# A minibinder for the loops of an archaeal B box protein

A loop tyrosine stands out on this face of the target, an archaeal B box-type domain-containing protein, and side chains from two helices of a 70-residue minibinder gather around it. All structures and binding outcomes here are computed predictions, with no experiment behind them.

Target sequence: MKKEVTQNKWFCDVCEREGSYNGKCELCEKEFCYVCEFIGFNPTHIMICKDHQKDDKMKDCIRSFEEKWRKLKSDMKEELIRKLNERGTN

Starting binder: SAAVNAIRTAFKNGDADLMEKYADEAIAGSDKEDLKKAIRNYVKKVKDSDGDDAEFWFDKLVHATMELLN

Modelled complex:
């Protein structure tokens, strides 16, 4: 039995070359390859294609959110540890 | 592939220098210079990171290396 399989080729939306899918931009939904530079934000790992590299307001907004997230995690950890110590001493 | 498996084992063991050595060896014979540069950048990102951040960049390293070797 002979089967025919059609395989689609993938092309990077940023550099337009054939390659492999790396990620998709959260702002414009362009798909980009592993060769193309992108902005990855720790700890969220939000990926933004290089076409947005000069948008300082967007980058500042994301970084402000990430700072708040890190502080929230730290505050919650400290509160949990404090409660555990209170249980252990009382 | 044996090359990718070696890279993954070194990373899993926390041996970032060995991971880098194996990545450099895996790409040495390739003429895909843009992808080799990207792989070297991913190696640096992994080495400069820890925890979930290192895992994020390591995934990029592995997939870029697989693309280069295919």
């Amino acid at each position: 039995m002979k089967k025919e399989v059609t395989q689609n080729k993938w092309f990077c939306d940023v550099c337009e070359r054939e390659g492999s899918y790396n990620g998709k931009c959260e702002l414009c939904e362009k798909e980009f390859c592993y060769v193309c530079e992108f902005i990855g934000f720790n700890p969220t790992h939000i990926m933004i294609c290089k076409d947005h590299q000069k948008d300082d307001k967007m980058k500042d907004c994301i970084r402000s959110f990430e700072e708040k997230w890190r502080k929230l995690k730290s505050d919650m950890k400290e509160e949990l540890i404090r409660k555990l110590n209170e249980r252990g001493t009382n | 592939s044996a090359a990718v498996n070696a890279i993954r084992t070194a990373f899993k063991n926390g041996d970032a220098d060995l991971m880098e050595k194996y990545a450099d060896e895996a790409i040495a014979g390739s003429d895909k210079e843009d992808l080799k540069k990207a792989i070297r950048n991913y190696v640096k990102k992994v080495k400069d990171s820890d925890g979930d951040d290192a895992e994020f960049w390591f995934d990029k390293l592995v997939h870029a290396t697989m693309e280069l070797l295919n």

Initially, binder Tyr42, Lys60, His63 and Ala64 surround that tyrosine, target Tyr34, while binder Asp53, Phe56 and Trp57 meet the target between Phe38 and Met47. Each candidate makes substitutions in the working design, the best binder so far, and is compared with it.

## Helix 4 and its neighbour Tyr42

When it comes to Glu67 to His, predicted binding gets worse. The glutamate, on helix 4, only grazes target Gly19, Ser20 and Tyr34, yet with histidine the binder cannot be placed reliably. Such faint contacts do not explain the loss.

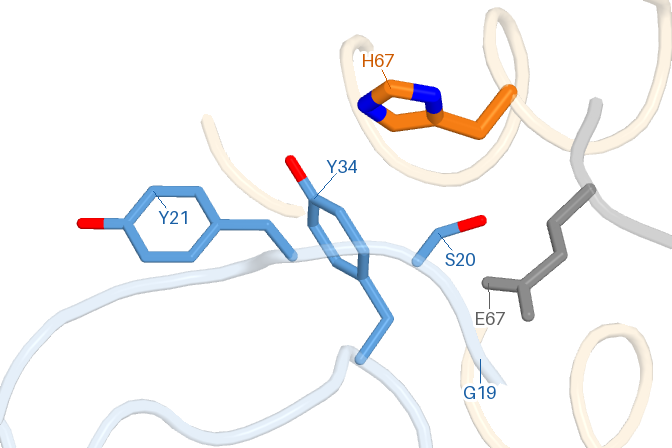
Glu67 to His near target Gly19, Ser20 and Tyr34, with the old side chain gray, the new one orange and target residues blue. Each close-up shows one of several predicted models, with close polar atoms joined by dashes; the text goes by what most predictions agree on, which may be fewer bonds.

According to the prediction, Lys60 to Gln makes the binder worse at holding the target. The lysine hydrogen-bonds to the side chain and backbone of target Asn22 and rests against Tyr34. The candidate has no dependable pose, perhaps because the shorter, neutral glutamine cannot reproduce that arrangement.

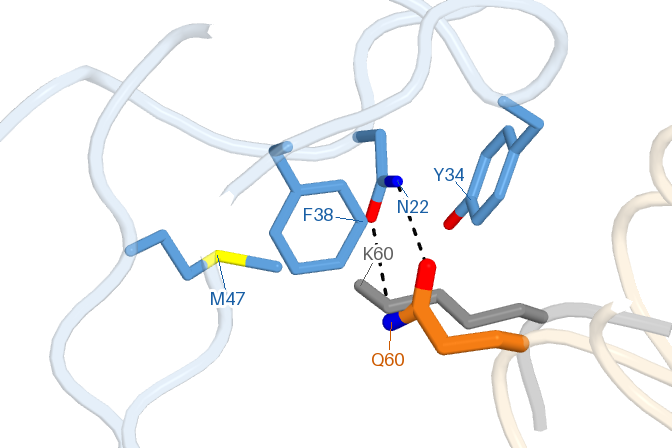
Lys60 to Gln beside target Asn22 and Tyr34.

The computed binding verdict for Asp53 to Arg: worsened. The aspartate hydrogen-bonds to target Asn42 and His45. Arginine reverses the charge and adds length, which plausibly disrupts this polar spot, and no convincing complex emerges.

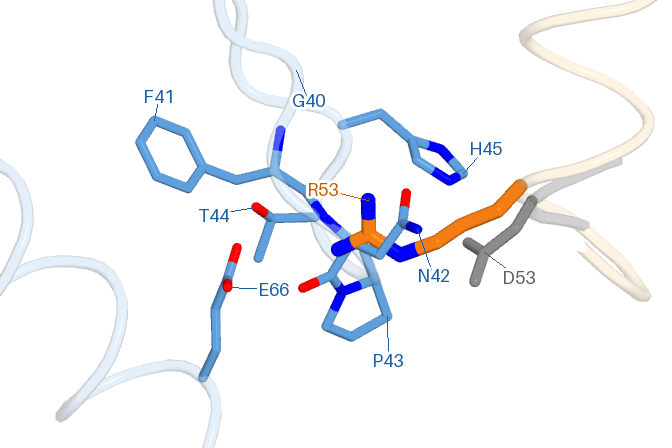
Asp53 to Arg, overlaid on the earlier pose, near target Asn42 and His45.

Grafting Tyr42 to Met and Phe56 to His onto the working design leaves its predicted grip about unchanged. On helix 3, Met42 keeps the tyrosine's contact with target Phe38 but loses Asn22 and Tyr34. His56 gives up target Phe38 and Met47 while adding a hydrogen bond to His45, and binder Lys45 gains one to the backbone of target Gly40. Gains may offset losses, and neither substitution is kept.

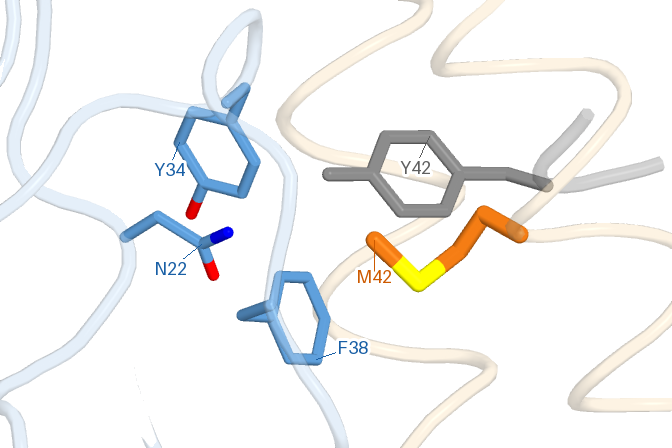
Tyr42 to Met among target Asn22, Tyr34 and Phe38.

The candidate with Phe56 to Leu and Glu67 to Lys is expected to bind worse. Leucine removes a ring lying against target Phe38, His45 and Met47, while lysine reverses a charge at the rim. With no trustworthy pose, the two effects cannot be separated.

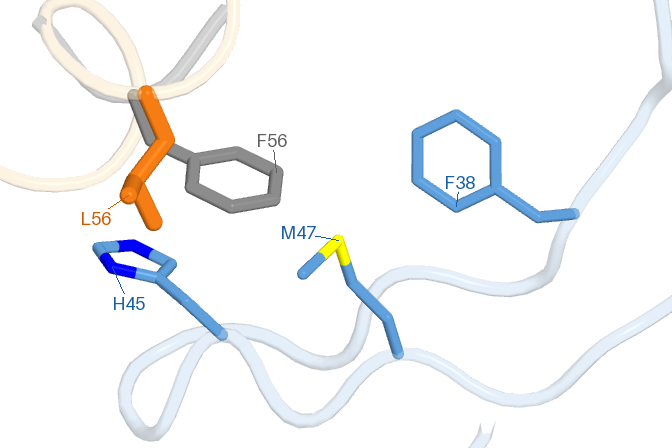
Phe56 to Leu, overlaid on the earlier pose, with target Phe38, His45 and Met47.

## Around target Tyr34 and Val35

With Ala64 to Leu and Leu68 to Ala in place, the target is predicted to be engaged better than by the working design. Leu64 meets target Tyr34 as alanine does, but offers more nonpolar surface. Position 68, a turn along helix 4, makes no lasting contact in either form. Elsewhere, binder Lys37 pairs with target Glu37 and binder Lys45 bonds to the target's Gly40 backbone, though binder Asp53 loses its bond to target Asn42. Fuller packing is a plausible cause, but the substitutions arrive together, and both are carried forward.

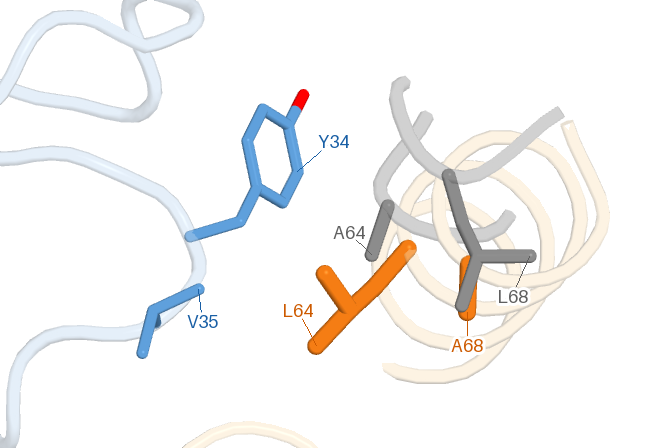
Ala64 to Leu and Leu68 to Ala, with target Tyr34 and Val35.

As for Asp34 to Met with Glu67 to His, modelled binding gets far worse. Met34, on helix 3, still touches target Val35 but cannot keep the aspartate's salt bridge to Arg17. His67 loses the hydrogen bond that Glu67 makes to target Ser20 in this working design. Losing either acid could contribute.

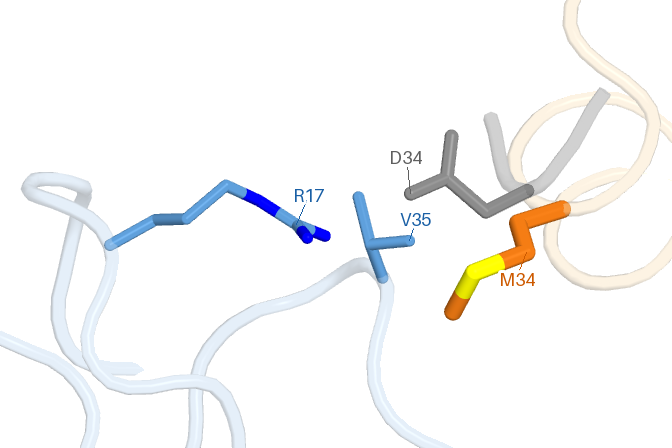
Asp34 to Met beside target Arg17 and Val35.

## Along the target loop from Glu37 to His45

According to the prediction, Lys45 to Asn makes the binder far better at holding the target. From helix 3, the lysine hydrogen-bonds to the backbone of target Gly40, whereas asparagine bonds to the backbones of both Gly40 and Asn42. A turn away, binder Asn41 gains backbone bonds to target Phe38 and Gly40 and settles against Ile39. A short amide can both donate and accept hydrogen bonds, which probably lets the helix fit closely along the loop. The salt bridges from binder Asp34 and Lys37 disappear, so they seem dispensable in this arrangement. Asn45 joins the working design.

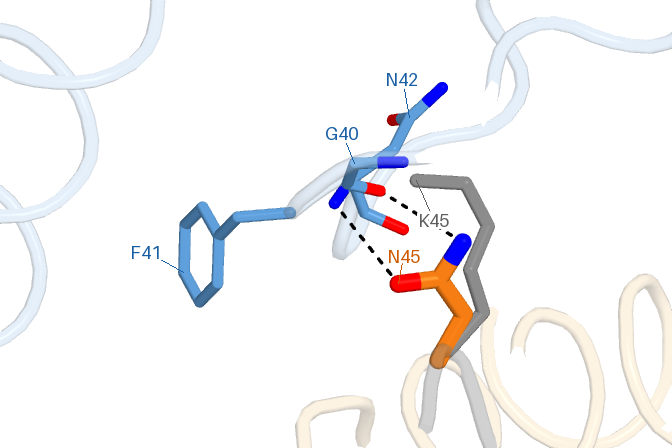
Lys45 to Asn with target Gly40, Phe41 and Asn42, the old binder overlaid on the new pose.

The predicted binding verdict for Trp57 to Tyr with His63 to Asn: much worsened. In the working design, Trp57 lies against target Glu37 and bonds to the backbones of Asn42 and Thr44. Tyrosine keeps target Asn42 and touches His45, but loses Glu37 and Thr44. Asn63 stays against target Tyr34 and adds a hydrogen bond to it, so the smaller ring at 57 is the likelier cause, though this is not isolated.

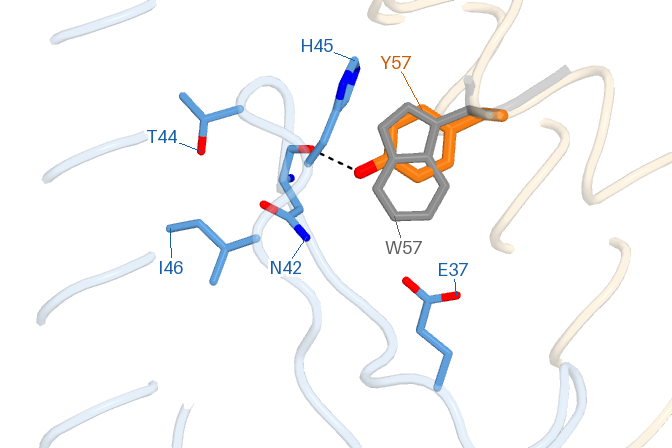
Trp57 to Tyr among target Glu37, Asn42, Thr44 and His45.

Grafting Asn41 to Thr and Asp50 to Glu onto the working design greatly loosens its modelled grip. Threonine still touches target Ile39 but seems too short for the backbone bonds to Phe38 and Gly40. In the binder loop between helices 3 and 4, Glu50 loses the aspartate's salt bridge to target Lys73 despite having the same charge. Reach may matter at both positions.

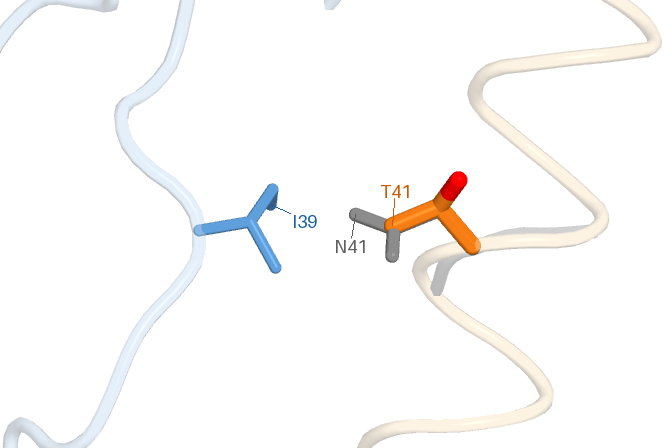
Asn41 to Thr beside target Ile39, the old binder overlaid on the new pose.

The candidate with Trp57 to Tyr and Leu64 to Ala is expected to bind far worse. Tyr57 again keeps the bond to target Asn42 while losing Thr44 and Glu37. Ala64 reaches target Tyr34 but not Val35, which Leu64 also touches in the working design. Both smaller side chains probably leave the target less well covered.

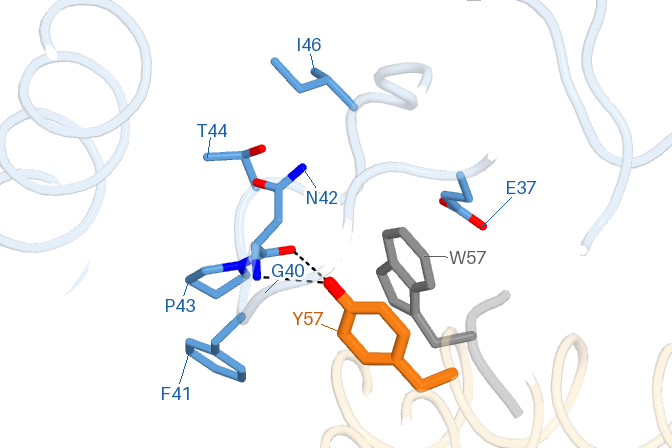
Trp57 to Tyr with target Glu37 and the loop from Gly40 to Thr44.

With Asn45 to Lys and Lys60 to His in place, predicted engagement is far worse than with the working design. The restored lysine only brushes target Gly40, and binder Asn41 lets go of the loop, supporting the idea that the two asparagines work together. His60 retains target Asn22 and Tyr34 but lacks the salt bridge that Lys60 now makes to Glu37.

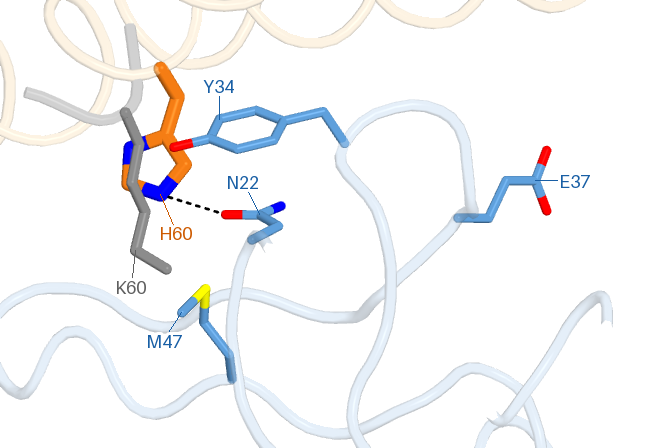
Lys60 to His among target Asn22, Tyr34 and Glu37.

When it comes to Asn45 to Gln with Asp52 to His, computed binding gets worse. Glutamine keeps the bond to target Gly40 but trades Asn42 for contact with Ile39, and binder Asn41 loses its backbone bonds. Position 52, on helix 4, only skims target His45 either way. This suggests that even one extra methylene misplaces the amide at 45.

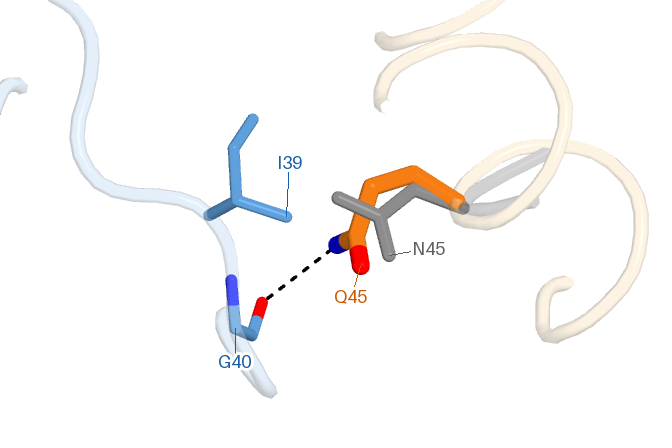
Asn45 to Gln near target Ile39 and Gly40, the old binder overlaid on the new pose.

## The patches at target Tyr34 and Phe41

According to the prediction, Tyr42 to Phe with Leu64 to Phe makes the binder far worse at holding the target. Lacking the hydroxyl, Phe42 loses the hydrogen bonds to target Asn22, Glu37 and the Tyr34 backbone. Phe64 stays on target Tyr34 but exchanges Val35 for Asn22. Binder Asn41 and Trp57 also lose bonds to the loop backbone, so the disturbance appears to spread.

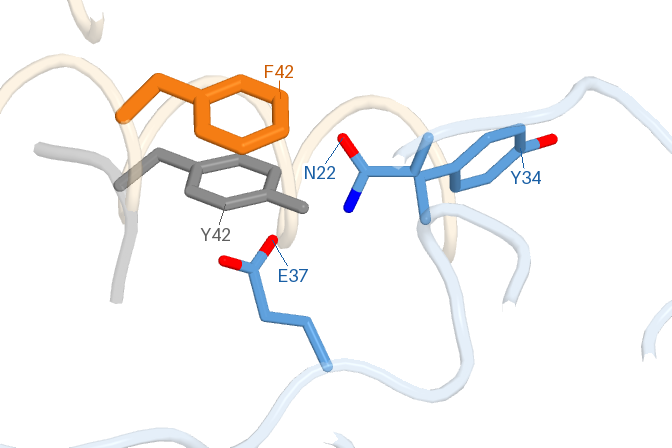
Tyr42 to Phe among target Asn22, Tyr34 and Glu37.

The modelled binding verdict for Asp48 to Arg: worsened. Both side chains rest on target Phe41 from helix 3, but only aspartate forms a salt bridge with target Arg70. A positive charge is probably unwelcome beside that arginine.

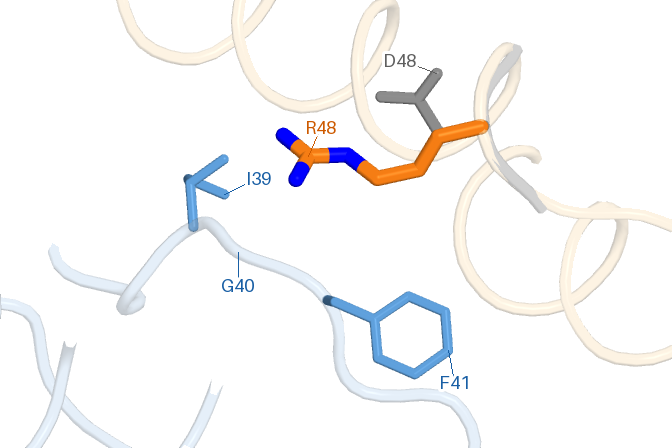
Asp48 to Arg near target Ile39, Gly40 and Phe41, the old binder overlaid on the new pose.

Grafting Leu64 to Phe alone onto the working design sharply loosens its predicted grip. The ring touches target Tyr34 but not Val35. Binder Tyr42 loses its bond to target Asn22, and binder Asn41 again loses its backbone bonds. The rigid ring may nudge the helices out of position, and it could account for much of the earlier loss alongside Phe42.

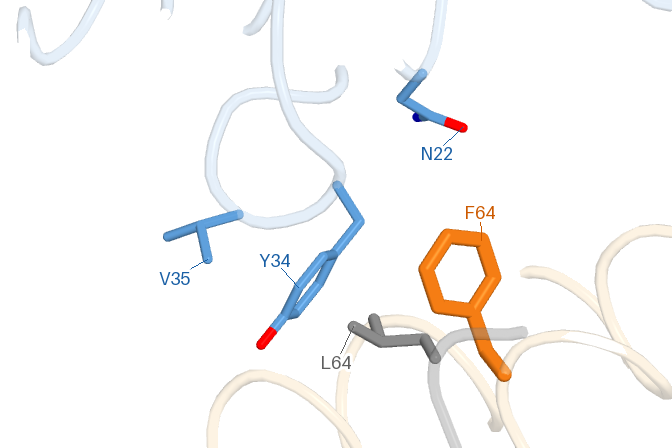
Leu64 to Phe with target Asn22, Tyr34 and Val35.

The candidate with Asn45 to Lys and Lys60 to Pro is expected to bind far worse. Lys45 makes no stable contact, and Pro60 keeps target Tyr34 while losing Asn22 and Glu37. The binder shifts, and its Asn41 leaves the loop backbone for target Glu37. Proline, which lacks a backbone NH, may also distort helix 4.

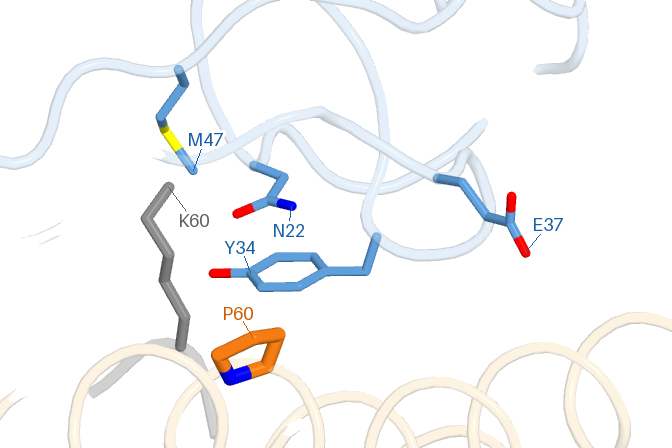
Lys60 to Pro among target Asn22, Tyr34 and Glu37.

## The whole interface

The best design carries Lys45 to Asn, Ala64 to Leu and Leu68 to Ala. It is predicted to bind far better than the starting binder, with a confidently modelled interface.

Final binder: SAAVNAIRTAFKNGDADLMEKYADEAIAGSDKEDLKKAIRNYVKNVKDSDGDDAEFWFDKLVHLTMEALN

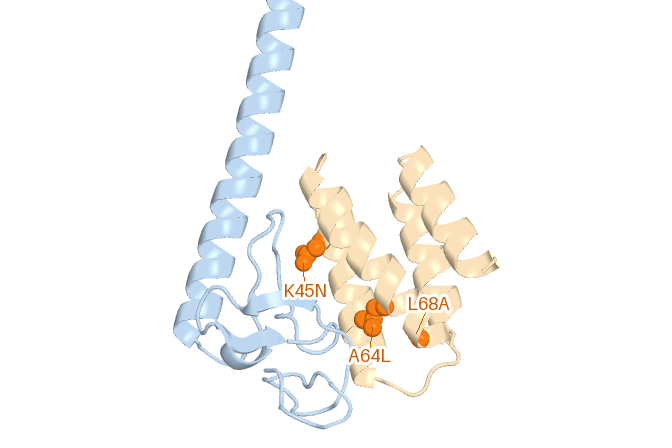
The final complex, with the target pale blue, the binder pale orange and side chains that differ from the start as orange spheres.

The predictions favor a binder that hydrogen-bonds to the target's loop backbone from Phe38 to Thr44. Short amides at binder positions 41 and 45 and tryptophan at 57 do this, with the clearest evidence for Asn45. Around target Tyr34, they favor an aliphatic leucine at 64 and a lysine at 60 that reaches target Asn22 and Glu37, supported by binder Tyr42 and His63. Aspartates at 48, 50 and 53 complement target Arg70, Lys73 and His45 respectively, while binder Phe56 covers target His45 and Met47.

The predictions disfavor lysine at 45, arginine at 48 or 53, glutamine at 60, phenylalanine at 64 and histidine at 67. Threonine at 41, glutamine at 45, tyrosine at 57 and histidine or proline at 60 also look best avoided, although each appears only alongside another substitution.